Substitutions in a minibinder against a Campylobacterota sulfurtransferase

The target was a sulfurtransferase from Campylobacterota, with this sequence: MTLSKRLAAAAIAAIFVTGAFAADTPKNKKRQTKAGLYVDSKEAVEFINKNKDKIVFIDVRTRPEVEYVGYADLMDKNIPWHFKNWEKWNEKKHRFADEPKNANFVADVEAAVKAKGLTKEDAIVLLMCRSGSRSAKAANALFDAGFKQPYSLVDGFEGGKSKKTKHRTVSGWKNAGNPWTYKLVKEKMYLK

The starting minibinder was: MDEELEEYLEIAQLLFIPDDDEEDDPEELEKQAKKVKKLVKKNAKEAFKELEEEGIDDEEEKHDALIKVLREPYEEFGGSSDYTDEELEN

The two are predicted to dock like this:
């Protein structure tokens, strides 16, 4: 291998290592993670494709969100961070309570990683929720469980609300033009 | 029909959720929830009538009608659009 081929290979590797796919740290602390590993929706498809042998792409939203708002075609599985409690009302948020936490979350992610022939060391676990808050919590839980590469998709499936319009029209997987669908694939759904 | 309408109303209540890091006025959220319920109920009745008039009883087509019933209120009251490019209003 000539010197120029060695330099080109080193440059490519350095680009991947030094953040070719690293989004900035989110300003909102609720979206920050212990691992500090982030992508945004504009980079996500390329990130997934270039790392396809190591990616485990997990949607951590509730099952109704997956079914009725849609989900990313490229996700491997929905594993909710928490559930909806139809028997309990959240007076502050004027909706059904977001509880309980999914006690099986870490174990179910471990199973999805193992099913792809990967380990906690090798897997890049990409976590997506609605707009980046639940995925940050999920990334921290995986980091604490020994996963080396838990990534948060910082702007999520729908993105945050536009300050100007109060609609989710600017950021997120859908607004970035990434492929998504309403049509369910049973093997990707959370059936517990 | 009444069971499916109740399901649509419950789904609407599940989907109108601020993020964990958003705060909204509780009185405004209650007003929005009431408007959403009225619009979902109206849209569902129209969709069920249209399905009945066309003789459609296929379960996949009924499910697609549910998504249609939720889409307009969801977008109007803070959800993301079904559109995927910059034609979305910001």
């Amino acid at each position: 291998m000539t010197l120029s081929k060695r330099l080109a290979a080193a440059a490519i590797a350095a680009i991947f290592v030094t953040g070719a796919f690293a989004a900035d740290t989110p300003k909102n602390k609720k979206r920050q993670t212990k691992a500090g590993l982030y992508v945004d929706s504009k980079e996500a498809v390329e990130f997934i494709n270039k790392n396809k042998d190591k990616i485990v792409f997990i949607d951590v939203r509730t099952r109704p969100e997956v079914e009725y708002v849609g989900y990313a075609d490229l996700m491997d599985k929905n594993i909710p961070w928490h559930f909806k409690n139809w028997e309990k009302w959240n007076e502050k948020k004027h909706r059904f309570a977001d509880e309980p936490k999914n006690a099986n979350f870490v174990a179910d992610v471990e199973a999805a990683v193992k099913a792809k022939g990967l380990t906690k060391e090798d897997a890049i676990v990409l976590l997506m929720c609605r707009s980046g808050s639940r995925s940050a919590k999920a990334a921290n839980a995986l980091f604490d469980a020994g996963f080396k590469q838990p990534y948060s998709l910082v702007d999520g499936f729908e993105g945050g609300k536009s300050k100007k319009t109060k609609h989710r029209t600017v950021s997120g997987w859908k607004n970035a033009g990434n492929p998504w669908t309403y049509k369910l694939v049973k093997e990707k759904m959370y059936l517990k | 029909m009444d069971e499916e309408l109740e399901e649509y109303l419950e789904i609407a209540q599940l989907l109108f959720i601020p993020d964990d890091d958003e705060e909204d006025d509780p009185e405004e959220l209650e007003k929005q929830a009431k408007k959403v319920k009225k619009l979902v109920k109206k849209n569902a009745k129209e969709a069920f009538k249209e399905l009945e008039e066309e003789g459609i009883d296929d379960e996949e087509e009924k499910h697609d009608a549910l998504i249609k019933v939720l889409r307009e209120p969801y977008e109007e009251f803070g959800g993301s659009s079904d559109y995927t490019d910059e034609e979305l209003e910001n």

All structures and binding effects described here were computed rather than measured.

The first variant carried Y83F, which removed the hydroxyl from a binder loop tyrosine that had no consistent contact with the target. It underperformed the starting design in silico, and no reliable bound arrangement emerged. The contacts offered no explanation, and the substitution was dropped.

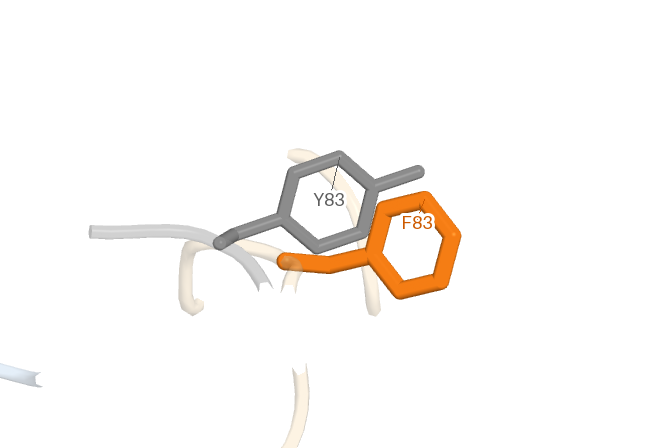
Y83F, with no target residue near enough to draw; close-ups show the old side chain in gray, the new one in orange and target residues in blue. Only one of the repeated predictions is pictured each time, with dashes for its possible hydrogen bonds; only those that persist from model to model count as bonds in the text.

I67M changed a residue in the binder's third helix that rested against the target's Tyr182. Predicted affinity fell sharply, and the binder could no longer be placed with confidence. A longer, more flexible methionine may have fitted this spot less well than the compact, branched isoleucine.

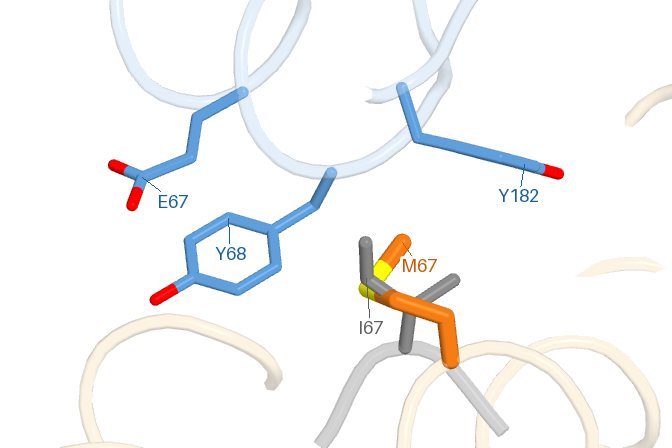
I67M beside target residues Glu67, Tyr68 and Tyr182.

The next variant combined I67M, again at the contact with target Tyr182, with F16Y, at a first-helix position that made no lasting contact. It came out far behind the starting design in the prediction, also without a dependable docking position. Since I67M had done as much alone, this said little about Tyr16.

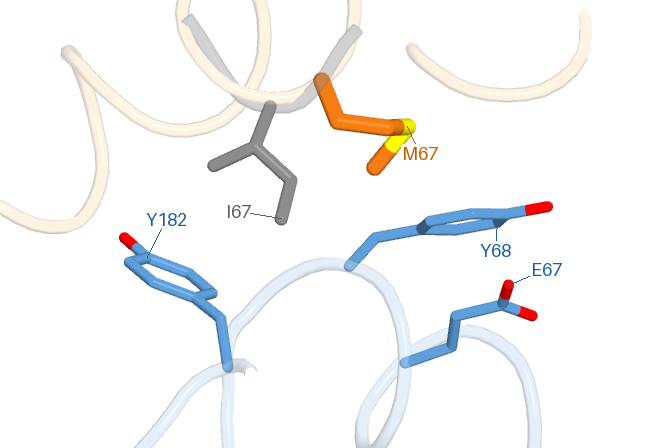
I67M, in the variant also carrying F16Y, with target Glu67, Tyr68 and Tyr182.

Y8H, I17Q, L29Y and N90Q were introduced together. Of the old residues, only Ile17, in the loop after the first helix, engaged the target, lying against Lys84 and Arg95 and hydrogen-bonding to Arg130 through its backbone. The set was predicted to improve binding and became the current lead. His8 touched and hydrogen-bonded to target Tyr68, Tyr29 leaned on target Arg95, and Gln90 stayed free. Gln17 kept the Arg95 and Arg130 contacts and added hydrogen bonds to target Lys84 and Asp98. An amide plausibly suited that charged neighborhood better than a hydrocarbon, but no single substitution could be credited.

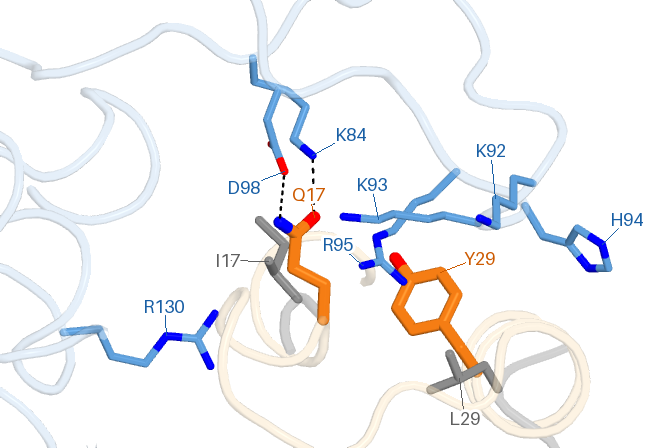
I17Q and L29Y among target residues including Lys84, Arg95, Asp98 and Arg130.

D19L and H63R came next. Binder Asp19 formed salt bridges with target Arg130 and Arg168 and a hydrogen bond with Ser131, while binder His63 hydrogen-bonded to target Glu67. The pair was predicted to be very damaging, and the bound arrangement became uncertain. Leucine cannot compensate the charge of neighboring arginines, which made D19L a likely culprit, though H63R may have contributed.

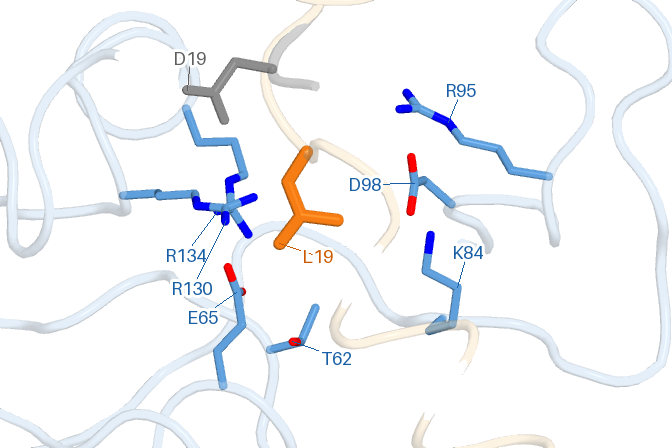
D19L with nearby target residues, including Glu65, Arg95, Arg130 and Arg134.

P18L, E22S, D24I and E27P reworked the same binder loop and the start of the second helix. Pro18 lay against target Arg95, Glu22 and Asp24 paired with target Arg168 and Arg95 respectively, and Glu27 only grazed target His94. This variant underperformed the current lead by a wide margin in silico and yielded no trustworthy complex. Stripping acidic groups from a loop facing a basic surface probably hurt, and removing one proline while adding another could have altered the backbone.

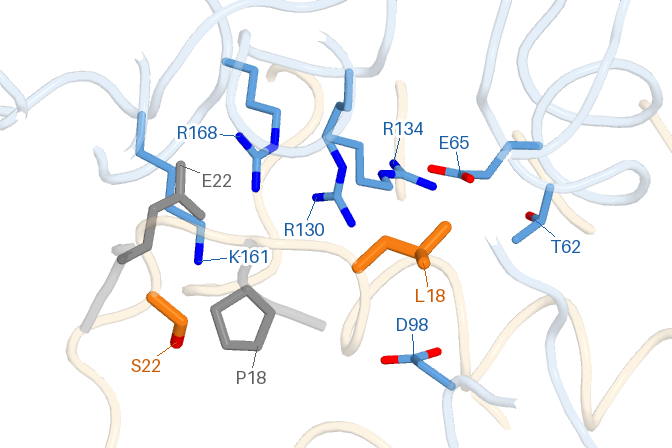
P18L and E22S, laid onto the earlier design's pose, near target Arg130, Arg134, Lys161 and Arg168.

L14E put a charge in the binder's first helix, where leucine had nestled against target Glu65, Lys84 and Trp86. It was predicted to be tolerated, with essentially no change, and the current lead stayed. Glu14 hydrogen-bonded to target Thr62 and Trp86 and touched Pro64 and Lys84, while binder Gln17 exchanged its bonds to target Lys84 and Asp98 for one to the Phe96 backbone. The new polar contacts may have just repaid the cost of partly burying a carboxylate.

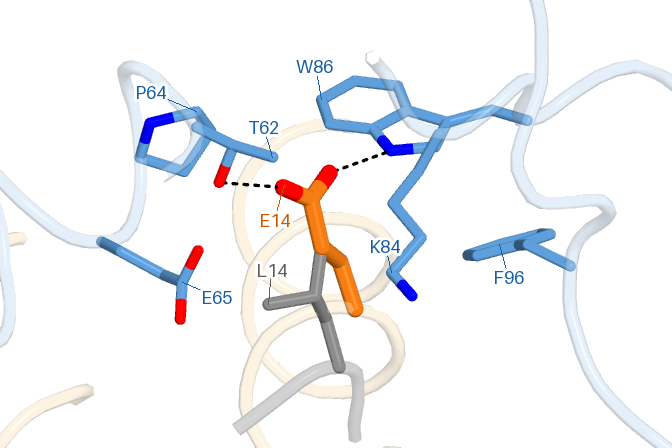
L14E with target Thr62, Pro64, Glu65, Lys84, Trp86 and Phe96.

Another variant bundled I11A, D24I, I67T and L70F. Binder Ile11 sat against target Pro64, Tyr68 and Trp86, Asp24 paired with target Arg95, and Ile67 and Leu70 both met target Tyr68 in the current lead. Predicted affinity dropped steeply. Ala11 reached only Trp86, and Ile24 traded the salt bridge for a contact with target His94, whereas Thr67 and Phe70 still touched Tyr68. Thinner hydrophobic packing and the lost charge pair were both plausible causes.

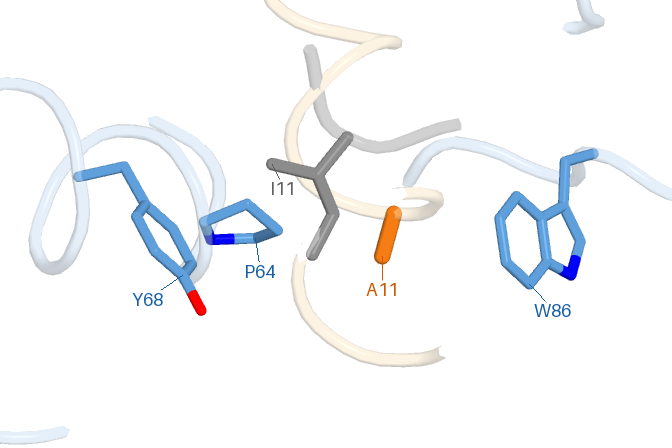
I11A facing target Pro64, Tyr68 and Trp86.

D21Y replaced a binder loop aspartate that hydrogen-bonded to target Asn28, lay against Lys30 and formed a salt bridge with Arg31. On its own, it was predicted to impair binding severely, leaving no well-defined bound position. A bulky neutral ring presumably could not stand in for a small carboxylate among these polar and basic side chains.

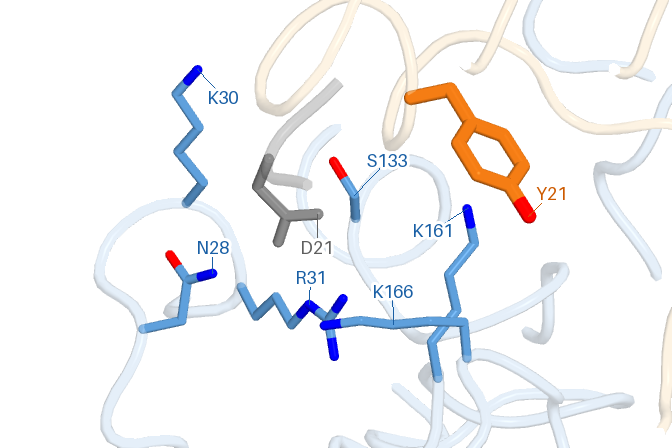
D21Y, laid onto the earlier design's pose, near target Asn28, Lys30 and Arg31.

L70F and R71Y added aromatic rings to the binder's third helix, where Leu70 contacted target Tyr68 and Arg71 only brushed target Tyr182. The variant came out behind in the prediction. Phe70 remained against Tyr68 and Tyr71 settled against Tyr182, but binder Glu10 lost touch with target Phe96. The larger rings may have nudged the binder out of position, although the contacts gave no clear cause.

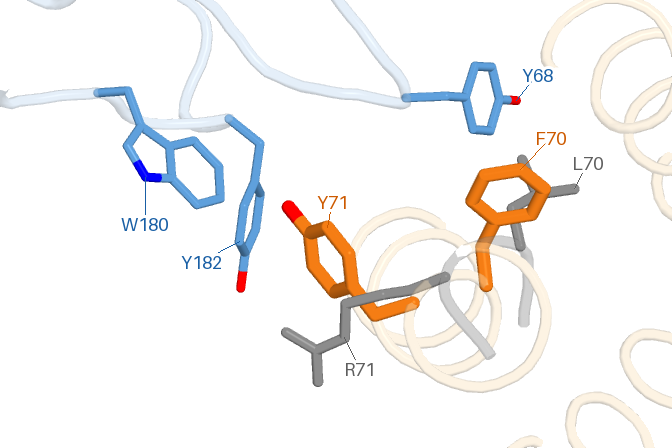
L70F and R71Y with target Tyr68, Trp180 and Tyr182.

L14E then returned alongside P73V. Leu14 still lay against target Glu65, Lys84 and Trp86, and Pro73, in the binder's third helix, had no regular partner on the target. Predicted affinity rose, and both substitutions entered the current lead. Glu14 touched Lys84 and Trp86, and Val73 remained out of contact. Because L14E alone had been neutral, the gain pointed to P73V, possibly in concert with Glu14. Proline lacks the amide hydrogen needed for helical hydrogen bonding, so replacing it may have steadied the helix.

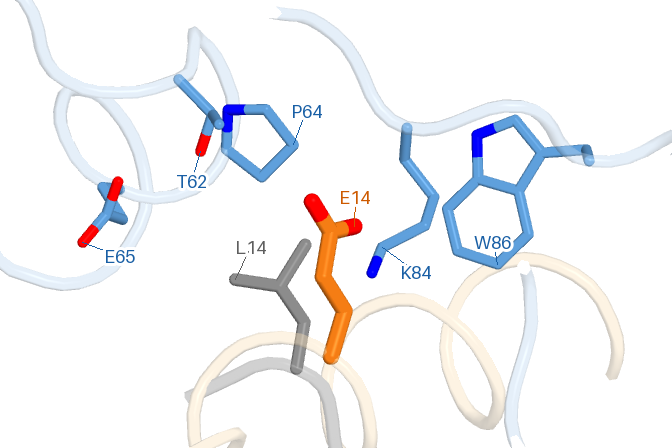
L14E, in the variant also carrying P73V, with target Thr62, Pro64, Glu65, Lys84 and Trp86.

Y29V shrank the residue in the binder's second helix that had been leaning on target Arg95. This variant outperformed the current lead in silico and took its place. Val29 made no persistent target contact, but binder Gln13 gained one with target Phe96, and Glu14 reached target Pro64 and hydrogen-bonded to Trp86. Binder Gln17 lost its bonds to target Lys84 and Asp98. Removing the ring perhaps let the first helix seat more comfortably; evidently the tyrosine's own contact was dispensable.

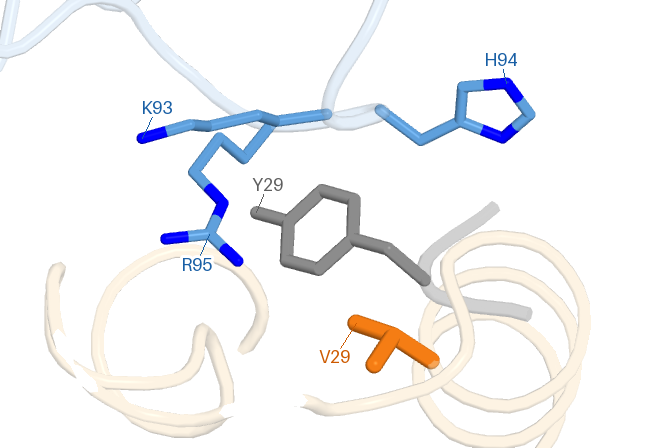
Y29V near target Lys93, His94 and Arg95.

Q17K was paired with I67M. Binder Gln17 now lay against target Arg95 and Phe96, bonding to the Phe96 backbone and, through its own backbone, to Arg130, while Ile67 touched target Tyr68. The pair was predicted to impair binding. Lys17 retained Arg95 and Arg130 but bonded to the target's His94 backbone instead, and Met67 still met Tyr68. Binder Glu14 gained a salt bridge with target Lys84 yet lost Thr62 and Pro64. A positive charge beside Arg95 may have been unwelcome, but methionine's earlier showing made it equally suspect.

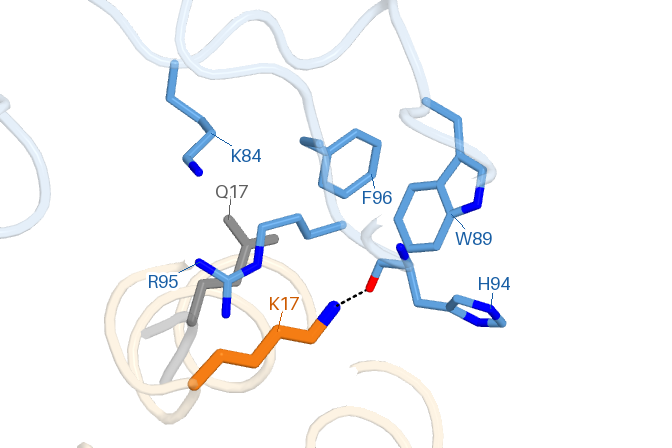
Q17K with target Lys84, Trp89, His94, Arg95 and Phe96.

I11S, Q17L, E30Q and Y74F each altered a contacting binder residue. Ile11 lay against target Tyr68 and Trp86, Gln17 held target Arg95, Phe96 and Arg130, Glu30 hydrogen-bonded to target His94, and Tyr74 touched target Val69 and hydrogen-bonded to Glu158. In the prediction this variant fell far behind, with no convincing placement on the target. Serine offers little hydrophobic surface, and leucine and phenylalanine cannot make side-chain hydrogen bonds, so several losses may have added up.

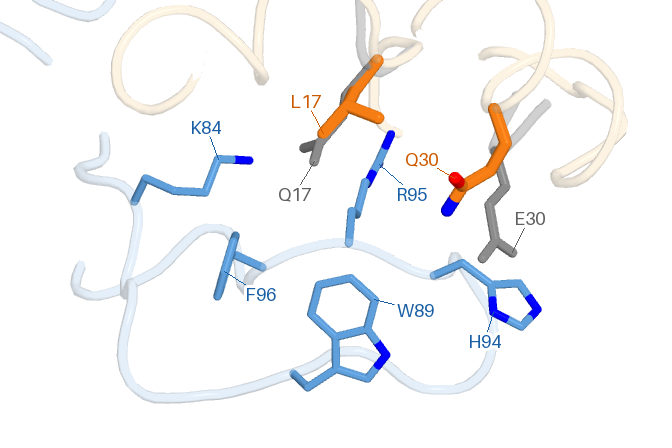
Q17L and E30Q near target Lys84, Trp89, His94, Arg95 and Phe96.

E7F, H8F, E14Q and D24S followed. Binder Glu7 touched target Trp86, His8 hydrogen-bonded to target Tyr68, Glu14 bonded to target Thr62 and Trp86, and Asp24 by now paired with target Lys161. Together they were predicted to be strongly damaging. Phe7 and Phe8 kept contact with Trp86 and Tyr68, and Gln14 touched Lys84 and Trp86, but the hydrogen bonds from positions 8 and 14 were gone, as was the salt bridge from 24. Extra aromatic surface apparently did not make up for the lost polar interactions and negative charge.

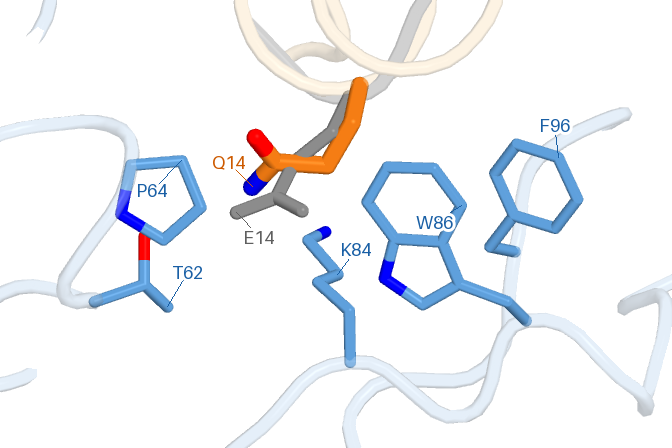
E14Q with target Thr62, Pro64, Lys84, Trp86 and Phe96.

F16Y was next tested alone, at a binder phenylalanine that just skimmed target Lys161. Predicted affinity fell. Tyr16 had no sustained target contact, and a new salt bridge between binder Glu89 and target Lys164 did not rescue the variant. The interface did not explain the loss; the hydroxyl might have disturbed the binder's own packing.

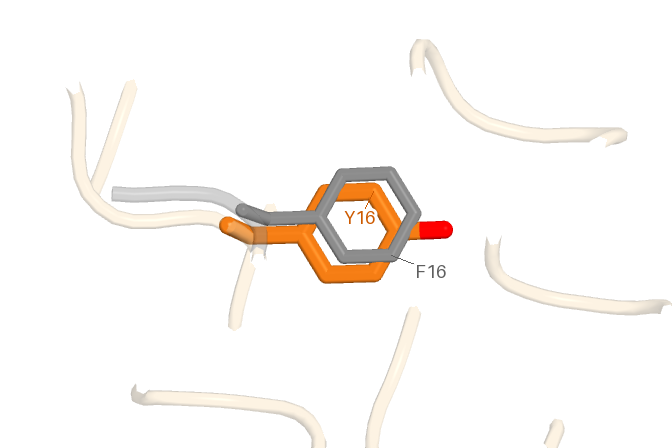
F16Y, with no target residue close enough to be drawn.

E89R reversed a charge in the binder's fourth helix, at a residue with no stable target contact in the current lead. It underperformed badly in silico. Arg89 found no partner either, so direct contacts could not account for the result. Longer-range repulsion from target Lys164 and its basic neighbors was one possibility.

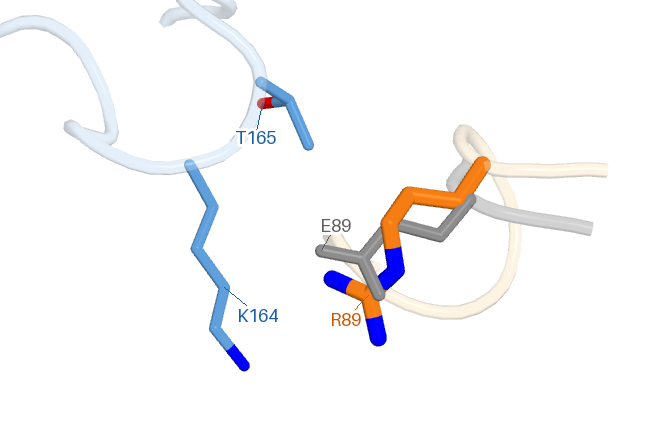
E89R near target Lys164 and Thr165.

Q17D, P18T, G78L and S80W changed two binder loops. Gln17 engaged target Arg95, Phe96 and Arg130, Pro18 rested on Arg95, Gly78 lay at the fringe of target Lys166, His167 and Arg168, and Ser80 hydrogen-bonded to target Glu158 and touched Lys174. The combination was predicted to impair binding heavily. Asp17 gained a salt bridge with Lys84 but lost Phe96 and Arg130, Thr18 and Leu78 made only glancing contacts, and Trp80 kept Lys174 while losing Glu158. Both loops probably lost their close fit, though the blame could not be apportioned.

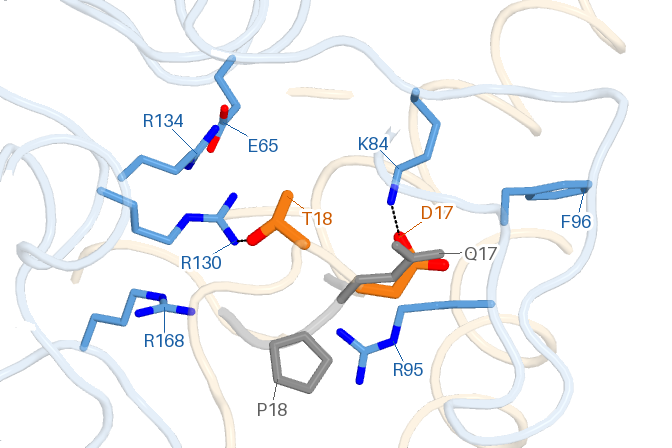
Q17D and P18T with target residues including Lys84, Arg95, Phe96 and Arg130.

The best design overall was the variant that introduced Y29V. It differed from the start by Y8H, L14E, I17Q, L29V, P73V and N90Q, and came out far ahead of it in the prediction, with a confidently modelled interface. Its sequence was: MDEELEEHLEIAQELFQPDDDEEDDPEEVEKQAKKVKKLVKKNAKEAFKELEEEGIDDEEEKHDALIKVLREVYEEFGGSSDYTDEELEQ

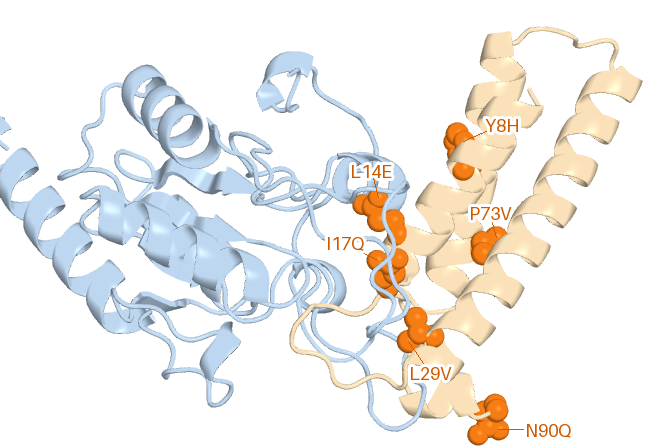
The final complex, with the target in pale blue, the binder in pale orange and side chains that differ from the start as orange spheres.

Taken together, the predictions favored an acidic binder loop against the target's basic surface: Asp19 facing Arg130, Arg134 and Arg168, Asp20 facing Lys30 and Lys137, Asp21 facing Asn28 and Arg31, Glu22 facing Arg168, and Asp24 facing Lys161. Of these, only Asp21 was tested alone. They also favored moderately sized aliphatic side chains at binder positions 11, 67 and 70 around target Tyr68, with Ile11 reaching Trp86 too. Hydrogen-bonding residues bordered that patch: binder His8 with target Tyr68, Gln17 with the target's Phe96 backbone, and Tyr74 and Ser80 with target Glu158. Position 14 accepted leucine or glutamate, and proline at 18 held the contact with target Arg95.

Away from direct contact, the predictions preferred valine to tyrosine at binder position 29 and to proline at 73, and favored keeping Phe16, Tyr83 and Glu89. They argued against neutralizing the acidic loop, adding positive charge, placing methionine at 67 or crowding the interface with new aromatic rings, though much of that evidence came from combined substitutions.